Tuning a nanobody against a helical patch on a Nocardia tautomerase-family protein

A glutamate stood out at this site, its charge set right beside a nonpolar patch of alanine, isoleucine, leucine and proline on a helical surface. It belonged to the target, a tautomerase cis-CaaD-like domain-containing protein from Nocardia, and the binder was a nanobody of 114 residues. All structures were computer models, and all effects on binding were predicted by evaluating their interfaces, with nothing measured.

The target sequence: MPLWHIYHPADTYSDQDKQDFARDITALYTKFGLPDFYVVVLFREIDESSIYVAGRPARDTVRIVVEHLARHLDDPDMRRRSTQALNAIMEPYTGGRGLHWEFHTYESPRDLWMIAGQFPPDAGSEAEQAWARAGKPLPLSP

The starting nanobody: QVQLQESGGGLVQAGGSLRLSCAASGSITDGNRVGWYRQAPGKQREFVAISFEDIILYAGSVKGRFTISRDNAKNTVYLQMNSLEPEDTAVYYCNVRKGNYEYWGQGTQVTVSA

Predicted starting complex, target first:
């Protein structure tokens, strides 16, 4: 469901930082009953000579791309609040460390999303709750 | 324009407690991110705690010991600091974000003696 790409320079995040950051991201989604394994976080280290902002090398910049599969918000106020929530999760690991950061969010349709060869069960269904309790995808019953 | 004033800092022995307060000159709501940061001499300002709607996050070094809260009716943000250690010694800053605008207090000194 959520896929996070965190593009950062070398030596920005320790292994403990990555673990803590990914846990904070996951907690945002599991509060609403989503299985924790829906949350995928990829830390993408970018060589310090390969990040440019305003046409200049940028060594203290983190760029984040968030994709929300099977989620669509039409209300601009709801979109703004959702975006502010994502920013609140990021800030301890970005601005809170003196780094510049920028992010944006994509949305993708549910019917373009599979886990382990299955279309995930409907949001809030008994099957989704069973997946959440198991911590992994389960075979879906007819 | 929002002005923030911290209070409640001081000298305390290790193991003790303090409650910091941050009075805001304008209204704050759950849709405004509030937070606490700290800066020890010669170090960069570091994250301590934030609260935004039902999201509450703490730095690993203070989790379980510190609690951020707010009273929106009084336009006040709090930081309850328990089990204080000498490494908690710093100037503590209140921070509020309202939309695109970020506001900082002047800071309050917390000193924890062994």
């Amino acid at each position: 469901m959520p896929l996070w790409h965190i593009y950062h320079p070398a030596d920005t995040y320790s292994d403990q930082d990555k673990q803590d950051f990914a846990r904070d991201i996951t907690a945002l989604y599991t509060k609403f009953g989503l299985p924790d394994f829906y949350v995928v976080v990829l830390f993408r280290e970018i060589d310090e000579s390969s990040i440019y902002v305003a046409g200049r090398p940028a060594r203290d910049t983190v760029r984040i791309v968030v994709e929300h599969l099977a989620r669509h918000l039409d209300d601009p106020d709801m979109r703004r609040r959702s975006t502010q929530a994502l920013n609140a999760i990021m800030e301890p690991y970005t601005g809170g460390r003196g780094l510049h950061w920028e992010f944006h969010t994509y949305e993708s349709p549910r019917d373009l999303w599979m886990i382990a060869g299955q279309f995930p069960p409907d949001a809030g269904s008994e099957a989704e709750q069973a997946w959440a309790r198991a911590g992994k995808p389960l075979p879906l019953s007819p | 324009q929002v002005q923030l004033q911290e209070s409640g800092g001081g000298l305390v022995q290790a193991g003790g407690s303090l409650r910091l307060s941050c009075a805001a000159s304008g209204s704050i709501t759950d849709g405004n991110r509030v937070g606490w940061y700290r800066q020890a001499p010669g170090k960069q300002r570091e994250f301590v705690a934030i609260s935004f709607e039902d999201i509450i996050l703490y730095a690993g070094s203070v989790k379980g010991r510190f609690t951020i809260s707010r009273d929106n009716a009084k336009n006040t943000v709090y930081l309850q600091m328990n089990s204080l250690e000498p490494e908690d010694t710093a100037v503590y800053y209140c921070n509020v974000r309202k939309g695109n605008y970020e506001y900082w207090g002047q800071g309050t000194q917390v000193t924890v003696s062994a």

Numbering ran sequentially along each chain and followed no antibody scheme. The glutamate was target E91, which began with salt bridges to binder R33 in CDR1 and R97 in CDR3, and with the like charge of binder E102 nearby. CDR2 did most of the packing: I50 lay on target A88 and P92, F52 on Q84, A85 and A88, I55 on L28, A85 and I89, and L57 on D24 and I89. Binder D54 made a backbone hydrogen bond with target K31, and framework F47 rested on target P92.

The first mutant combined E53R, I55T and L57Y in CDR2, and was predicted to underperform the starting design by a wide margin. Binder E53 had only grazed target R81, whereas I55 and L57 had both leaned on target I89. The mutant could not be placed reliably on the target. A charge reversal, a more polar side chain and a bulkier one had arrived together, so none could be blamed alone, and all were dropped.

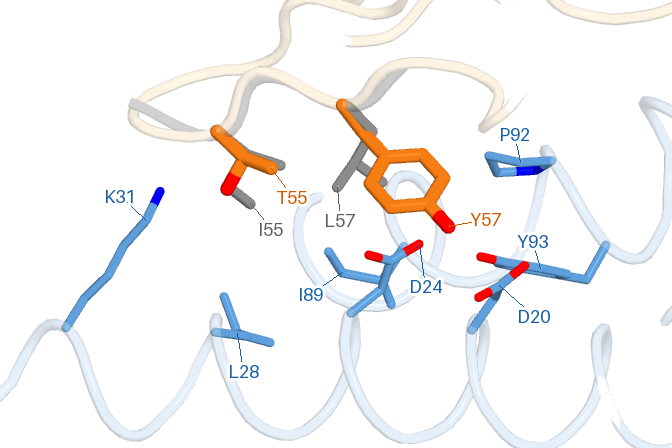
L57Y and I55T laid onto the earlier design's pose near target D24, L28, I89 and P92, with old side chains gray, new ones orange and target residues blue. Each close-up shows one of several predicted models, with close polar atoms joined by dashes; the text counts only contacts that most of the models share.

The predicted affinity of the F52W mutant came out far behind that of the start. The phenylalanine had lain across target Q84, A85 and A88, where the small alanines let a ring come close to the helix. No dependable pose emerged for the tryptophan, which suggested that its larger ring did not fit the same space.

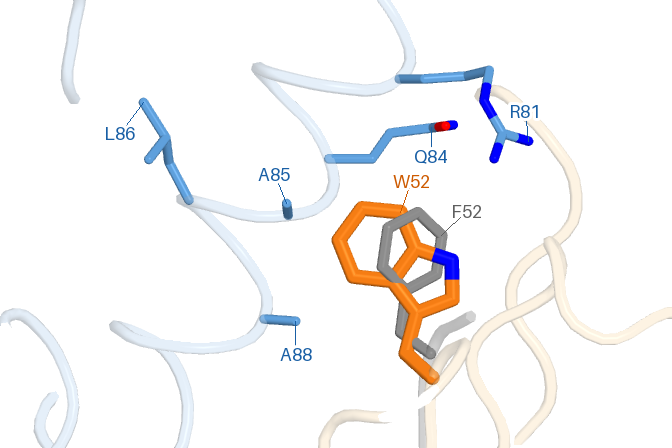
F52W beside target R81, Q84, A85 and A88.

Carrying L57N, the binder was expected to bind far worse than the start. The leucine had packed against target D24 and I89, and with asparagine the model found no convincing arrangement. The two side chains are similar in size, so the likely cost was putting an amide, which needs hydrogen-bond partners, against the hydrocarbon of I89.

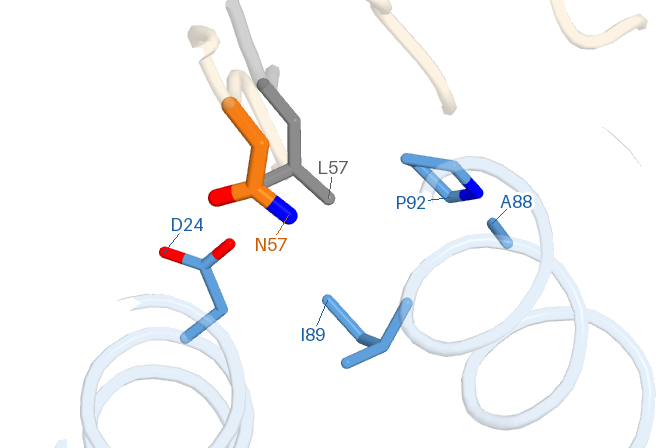
L57N near target D24, A88, I89 and P92.

The binder bearing I55V underperformed the start in the prediction. The isoleucine had spanned target L28, A85 and I89, joining two helical stretches of the site. Valine is just one carbon smaller, yet the binder's placement became uncertain, probably because that extra reach helped fill the space between them.

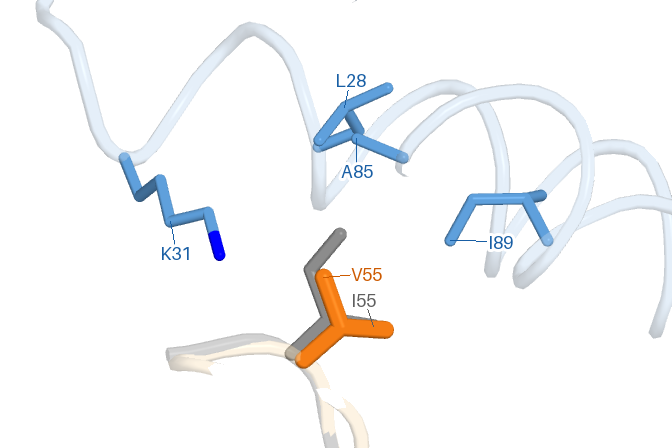
I55V among target L28, K31, A85 and I89.

A mutant with R33E, F52L and G99D, one replacement in each CDR, was computed to fall far short of the start. It removed a positive partner of target E91, took away the ring lying on Q84, A85 and A88, and put an acid where glycine had brushed Q84. With no trustworthy pose, these effects could not be separated.

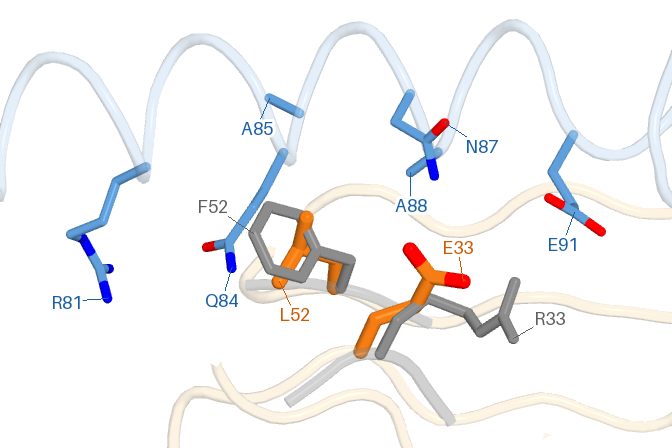
F52L and R33E with target Q84, A85, A88 and E91.

The modelled affinity of the G99R mutant came out behind the start, which remained the best design so far. This CDR3 glycine had made only glancing contact with target Q84, and the arginine version had no well-defined pose. The contacts did not explain the loss, although the loop may have been sensitive to a long, positive side chain.

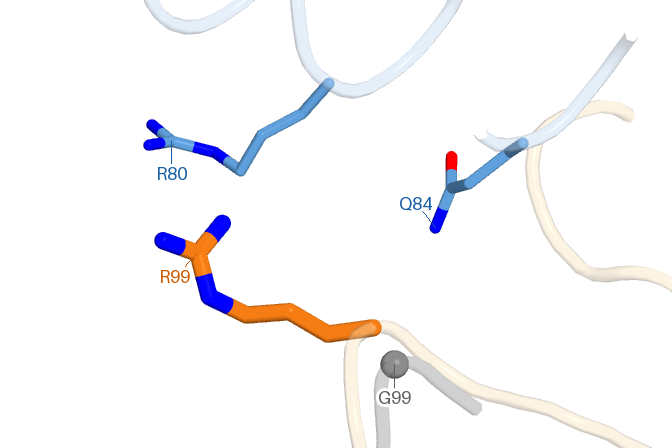
G99R near target R80 and Q84.

With I50Q, F52Y and L57F, the binder was predicted to bind far worse than the start. All three positions had packed on the target, between them covering A85, A88, I89 and P92, and the mutant could not be docked with any certainty. Adding an amide, a hydroxyl and a rigid ring plausibly disturbed a close, mostly nonpolar fit, though the share of each was unknown.

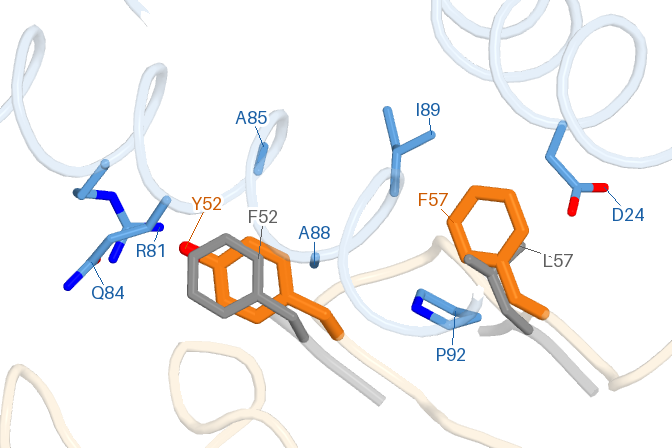
F52Y and L57F with target D24, Q84, A85, A88 and I89.

The binder bearing R33Q outperformed the start by a large predicted margin. It gave up the arginine's salt bridge with target E91, and the glutamine only skimmed N87 and A88. Around it, however, the interface shifted. Binder I50 moved from target P92 onto E91, binder D54 gained a salt bridge with target K31, and binder E102 no longer sat close to E91. The shorter, neutral side chain seemed to let the nanobody seat itself better, which would mean that the original salt bridge had cost more than it returned. R33Q was carried forward in the new best design so far.

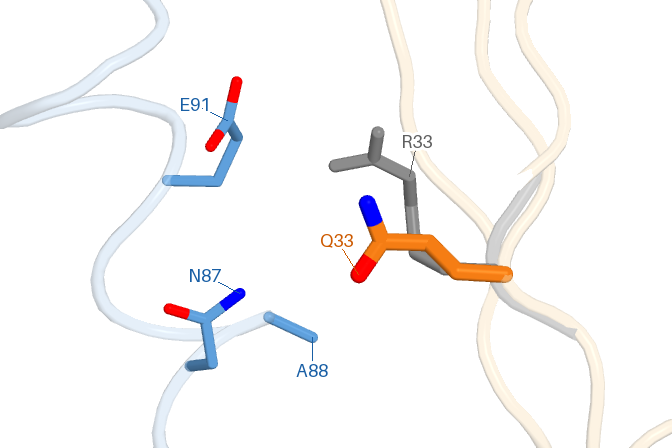
R33Q beside target N87, A88 and E91.

Adding K98R gave a mutant predicted to perform like the best design so far. Neither lysine nor arginine at this CDR3 position kept up a contact with the target, and the charge was unchanged. The replacement was not kept.

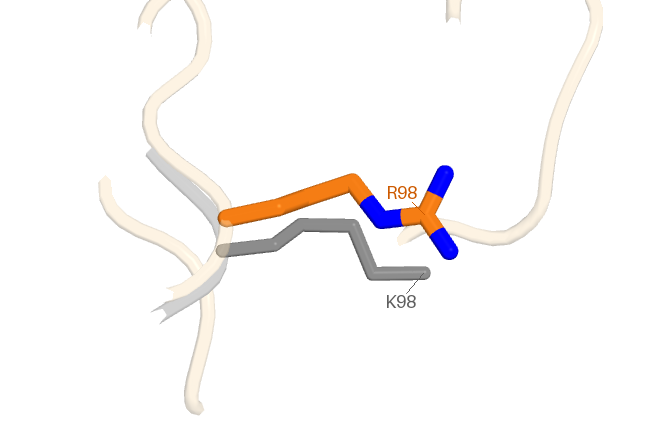
K98R, with no target residue near enough to draw.

The computed affinity of the T29S mutant came out about even with the best design so far. This CDR1 residue had no lasting contact with the target before or after, so losing a methyl group apparently mattered little. Threonine stayed.

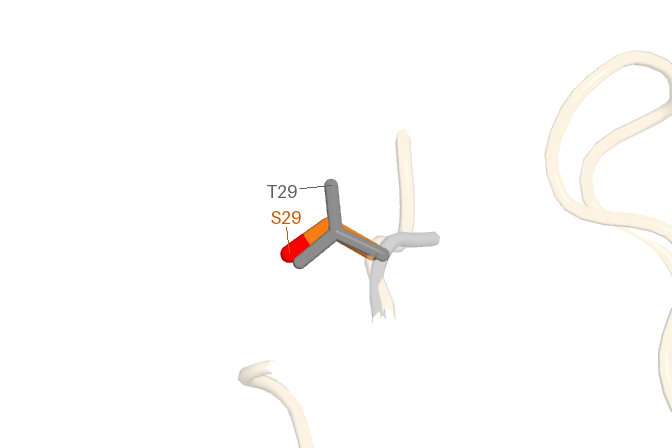
T29S, with no target residue in drawing range.

Carrying G31L, I50L and L57M, the binder was predicted to bind better than the best design so far. In CDR1, a glycine that had scarcely reached target Q84 became a leucine packed against R81, whose long aliphatic stem can support a nonpolar neighbour. Binder L50 kept the isoleucine's contacts with target A88 and E91, and M57 kept those that leucine had by then with D24, I89 and P92. Framework F47 also gained packing on target E91. The benefit could have come from the added contacts or from a subtly better fit in CDR2, and all three replacements went forward together with R33Q.

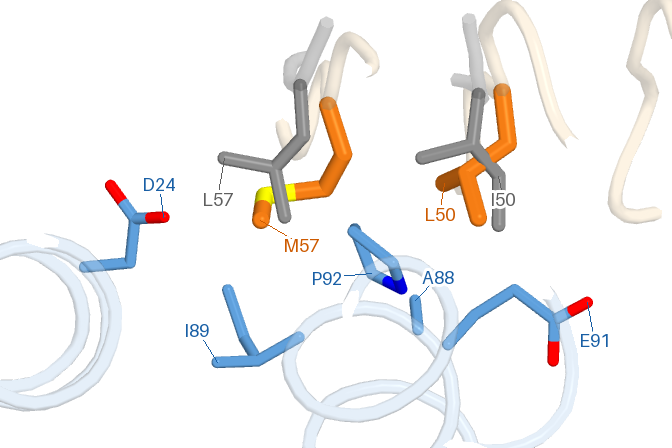
L57M and I50L against target D24, A88, I89, E91 and P92.

The binder bearing G99D was predicted to perform like this new best design so far. The glycine had no steady contact in this background, and the aspartate only brushed target Q84. Glycine was therefore not essential here, although the earlier arginine had been tried in a different background and was not directly comparable. G99D was left out.

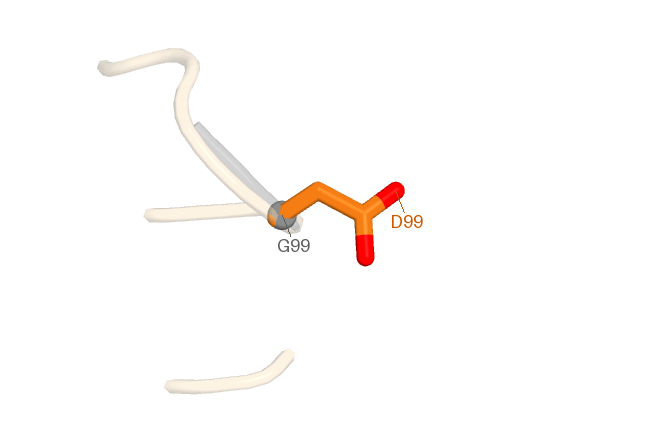
G99D, with no target residue close enough to show.

A CDR1 mutant with T29S, N32D and V34L was also computed to perform about like the best design so far. None of these positions engaged the target steadily in either form. Binder E53 picked up packing against target R81, but that brought no evident advantage, and the replacements were not retained.

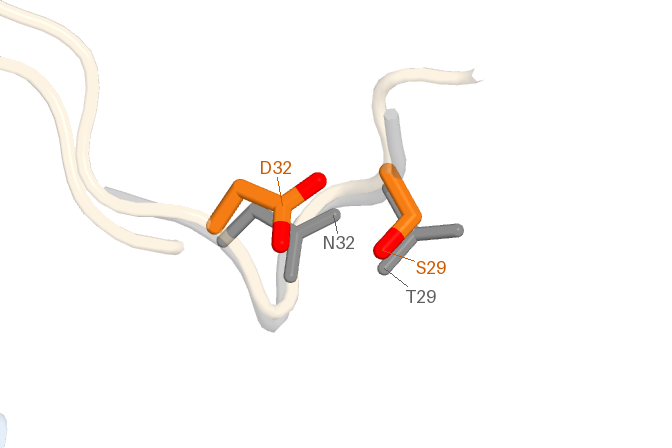
T29S and N32D, with no target residue near enough to appear.

The predicted affinity of a mutant with L50I, F52S and I55F came out far behind the best design so far. Binder L50 had packed on target A88 and E91, F52 on Q84 and A85, and I55 on L28 and A85, and no reliable pose survived the change. Isoleucine had served at position 50 before, so suspicion fell more on losing the ring at 52 or forcing one in at 55, though neither was tested alone.

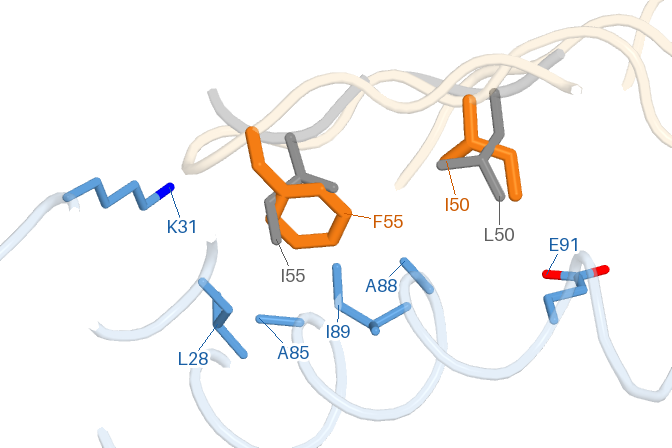
I55F and L50I with target L28, A85, A88, I89 and E91.

With L31I, L50I and I55V, the binder was expected to bind worse than the best design so far. Binder I31 lost the leucine's contact with target R81, while I50 still covered A88 and E91. V55 packed on target A85, A88 and I89 but no longer reached L28, in keeping with the earlier setback from I55V alone. Binder F47 also lost a backbone-to-backbone hydrogen bond with target G96. New packing of binder F52 on target R81 and a backbone hydrogen bond between binder D54 and target K31 evidently did not compensate, and the mutant was set aside.

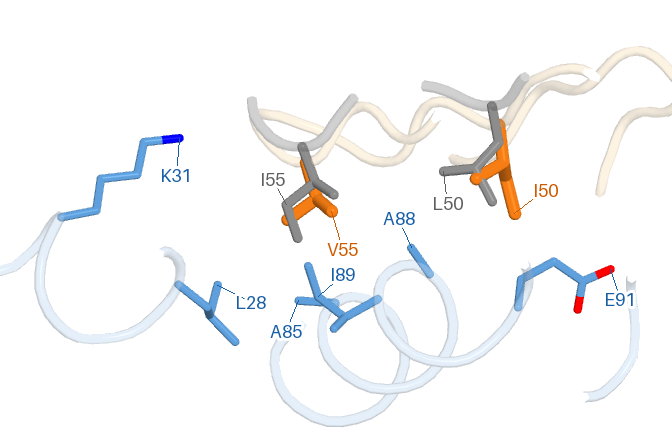
I55V and L50I with target L28, K31, A85, A88, I89 and E91.

The binder bearing T29S alone, now in the background containing L31, performed like the best design so far in the prediction. Again neither threonine nor serine held a contact with the target, and nothing was carried forward.

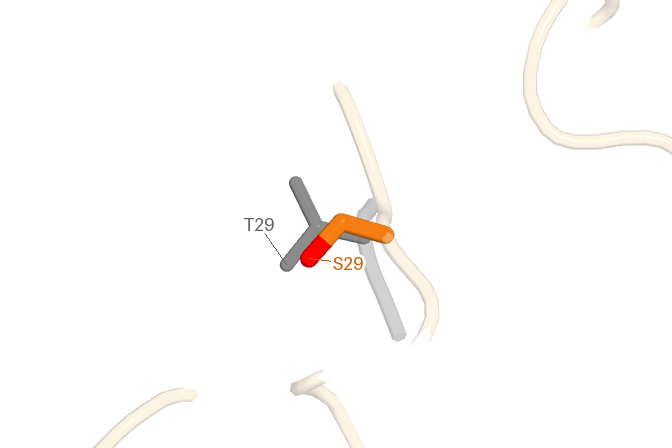
T29S, again with no target residue close enough to draw.

The L50M mutant was predicted to underperform the best design so far by a large margin. Leucine had packed against both target A88 and E91, whereas methionine kept only A88. Since isoleucine had also reached both, a compact, branched side chain seemed to fill this spot better than a flexible, unbranched one. Leucine stayed.

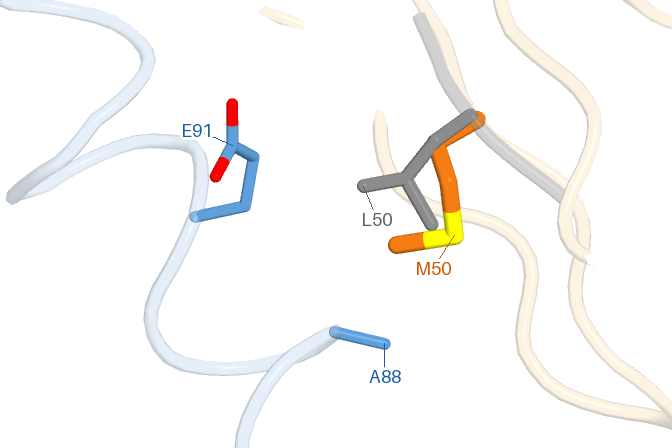
L50M beside target A88 and E91.

The best design overall carried G31L, R33Q, I50L and L57M. It was predicted to bind far better than the start, and its interface was modelled with confidence.

Its sequence: QVQLQESGGGLVQAGGSLRLSCAASGSITDLNQVGWYRQAPGKQREFVALSFEDIIMYAGSVKGRFTISRDNAKNTVYLQMNSLEPEDTAVYYCNVRKGNYEYWGQGTQVTVSA

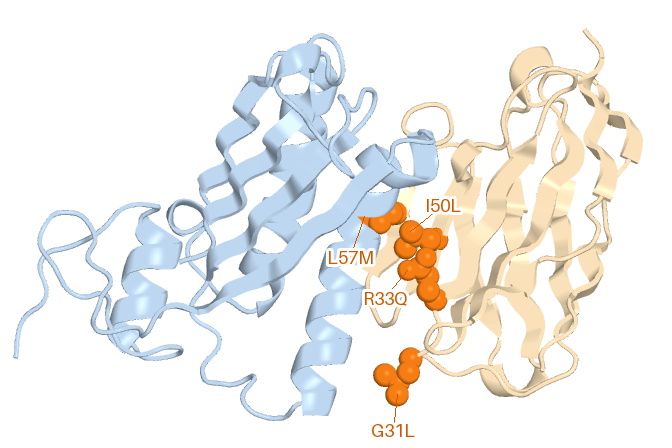
The whole final complex, with the target pale blue, the binder pale orange and the side chains that differ from the start as orange spheres.

Taken together, the predictions favored a closely fitted, nonpolar CDR2 over the target's helices. They preferred leucine or isoleucine at binder position 50 against target A88 and E91, phenylalanine at 52 on Q84 and A85, isoleucine at 55 to reach L28, and methionine or leucine at 57 over D24, I89 and P92. Framework F47 extended this surface across target E91, P92 and G96, with a backbone hydrogen bond to G96, and binder L31 added packing on target R81.

Around that core, the favored design paired binder E53 with target R81 and binder D54 with target K31 in salt bridges, while leaving binder K63 near the like charge of target R23, a pairing never tested. Target E91 was best met by packing and a hydrogen bond from framework Y37, with neutral glutamine in place of arginine at binder position 33. Conservative replacements at binder positions 29 and 98 made little difference. What the predictions argued against was arginine at 99 and, above all, disturbing the fit of CDR2 with an unbranched chain at 50, a larger ring at 52, a shorter side chain at 55 or a polar one at 57.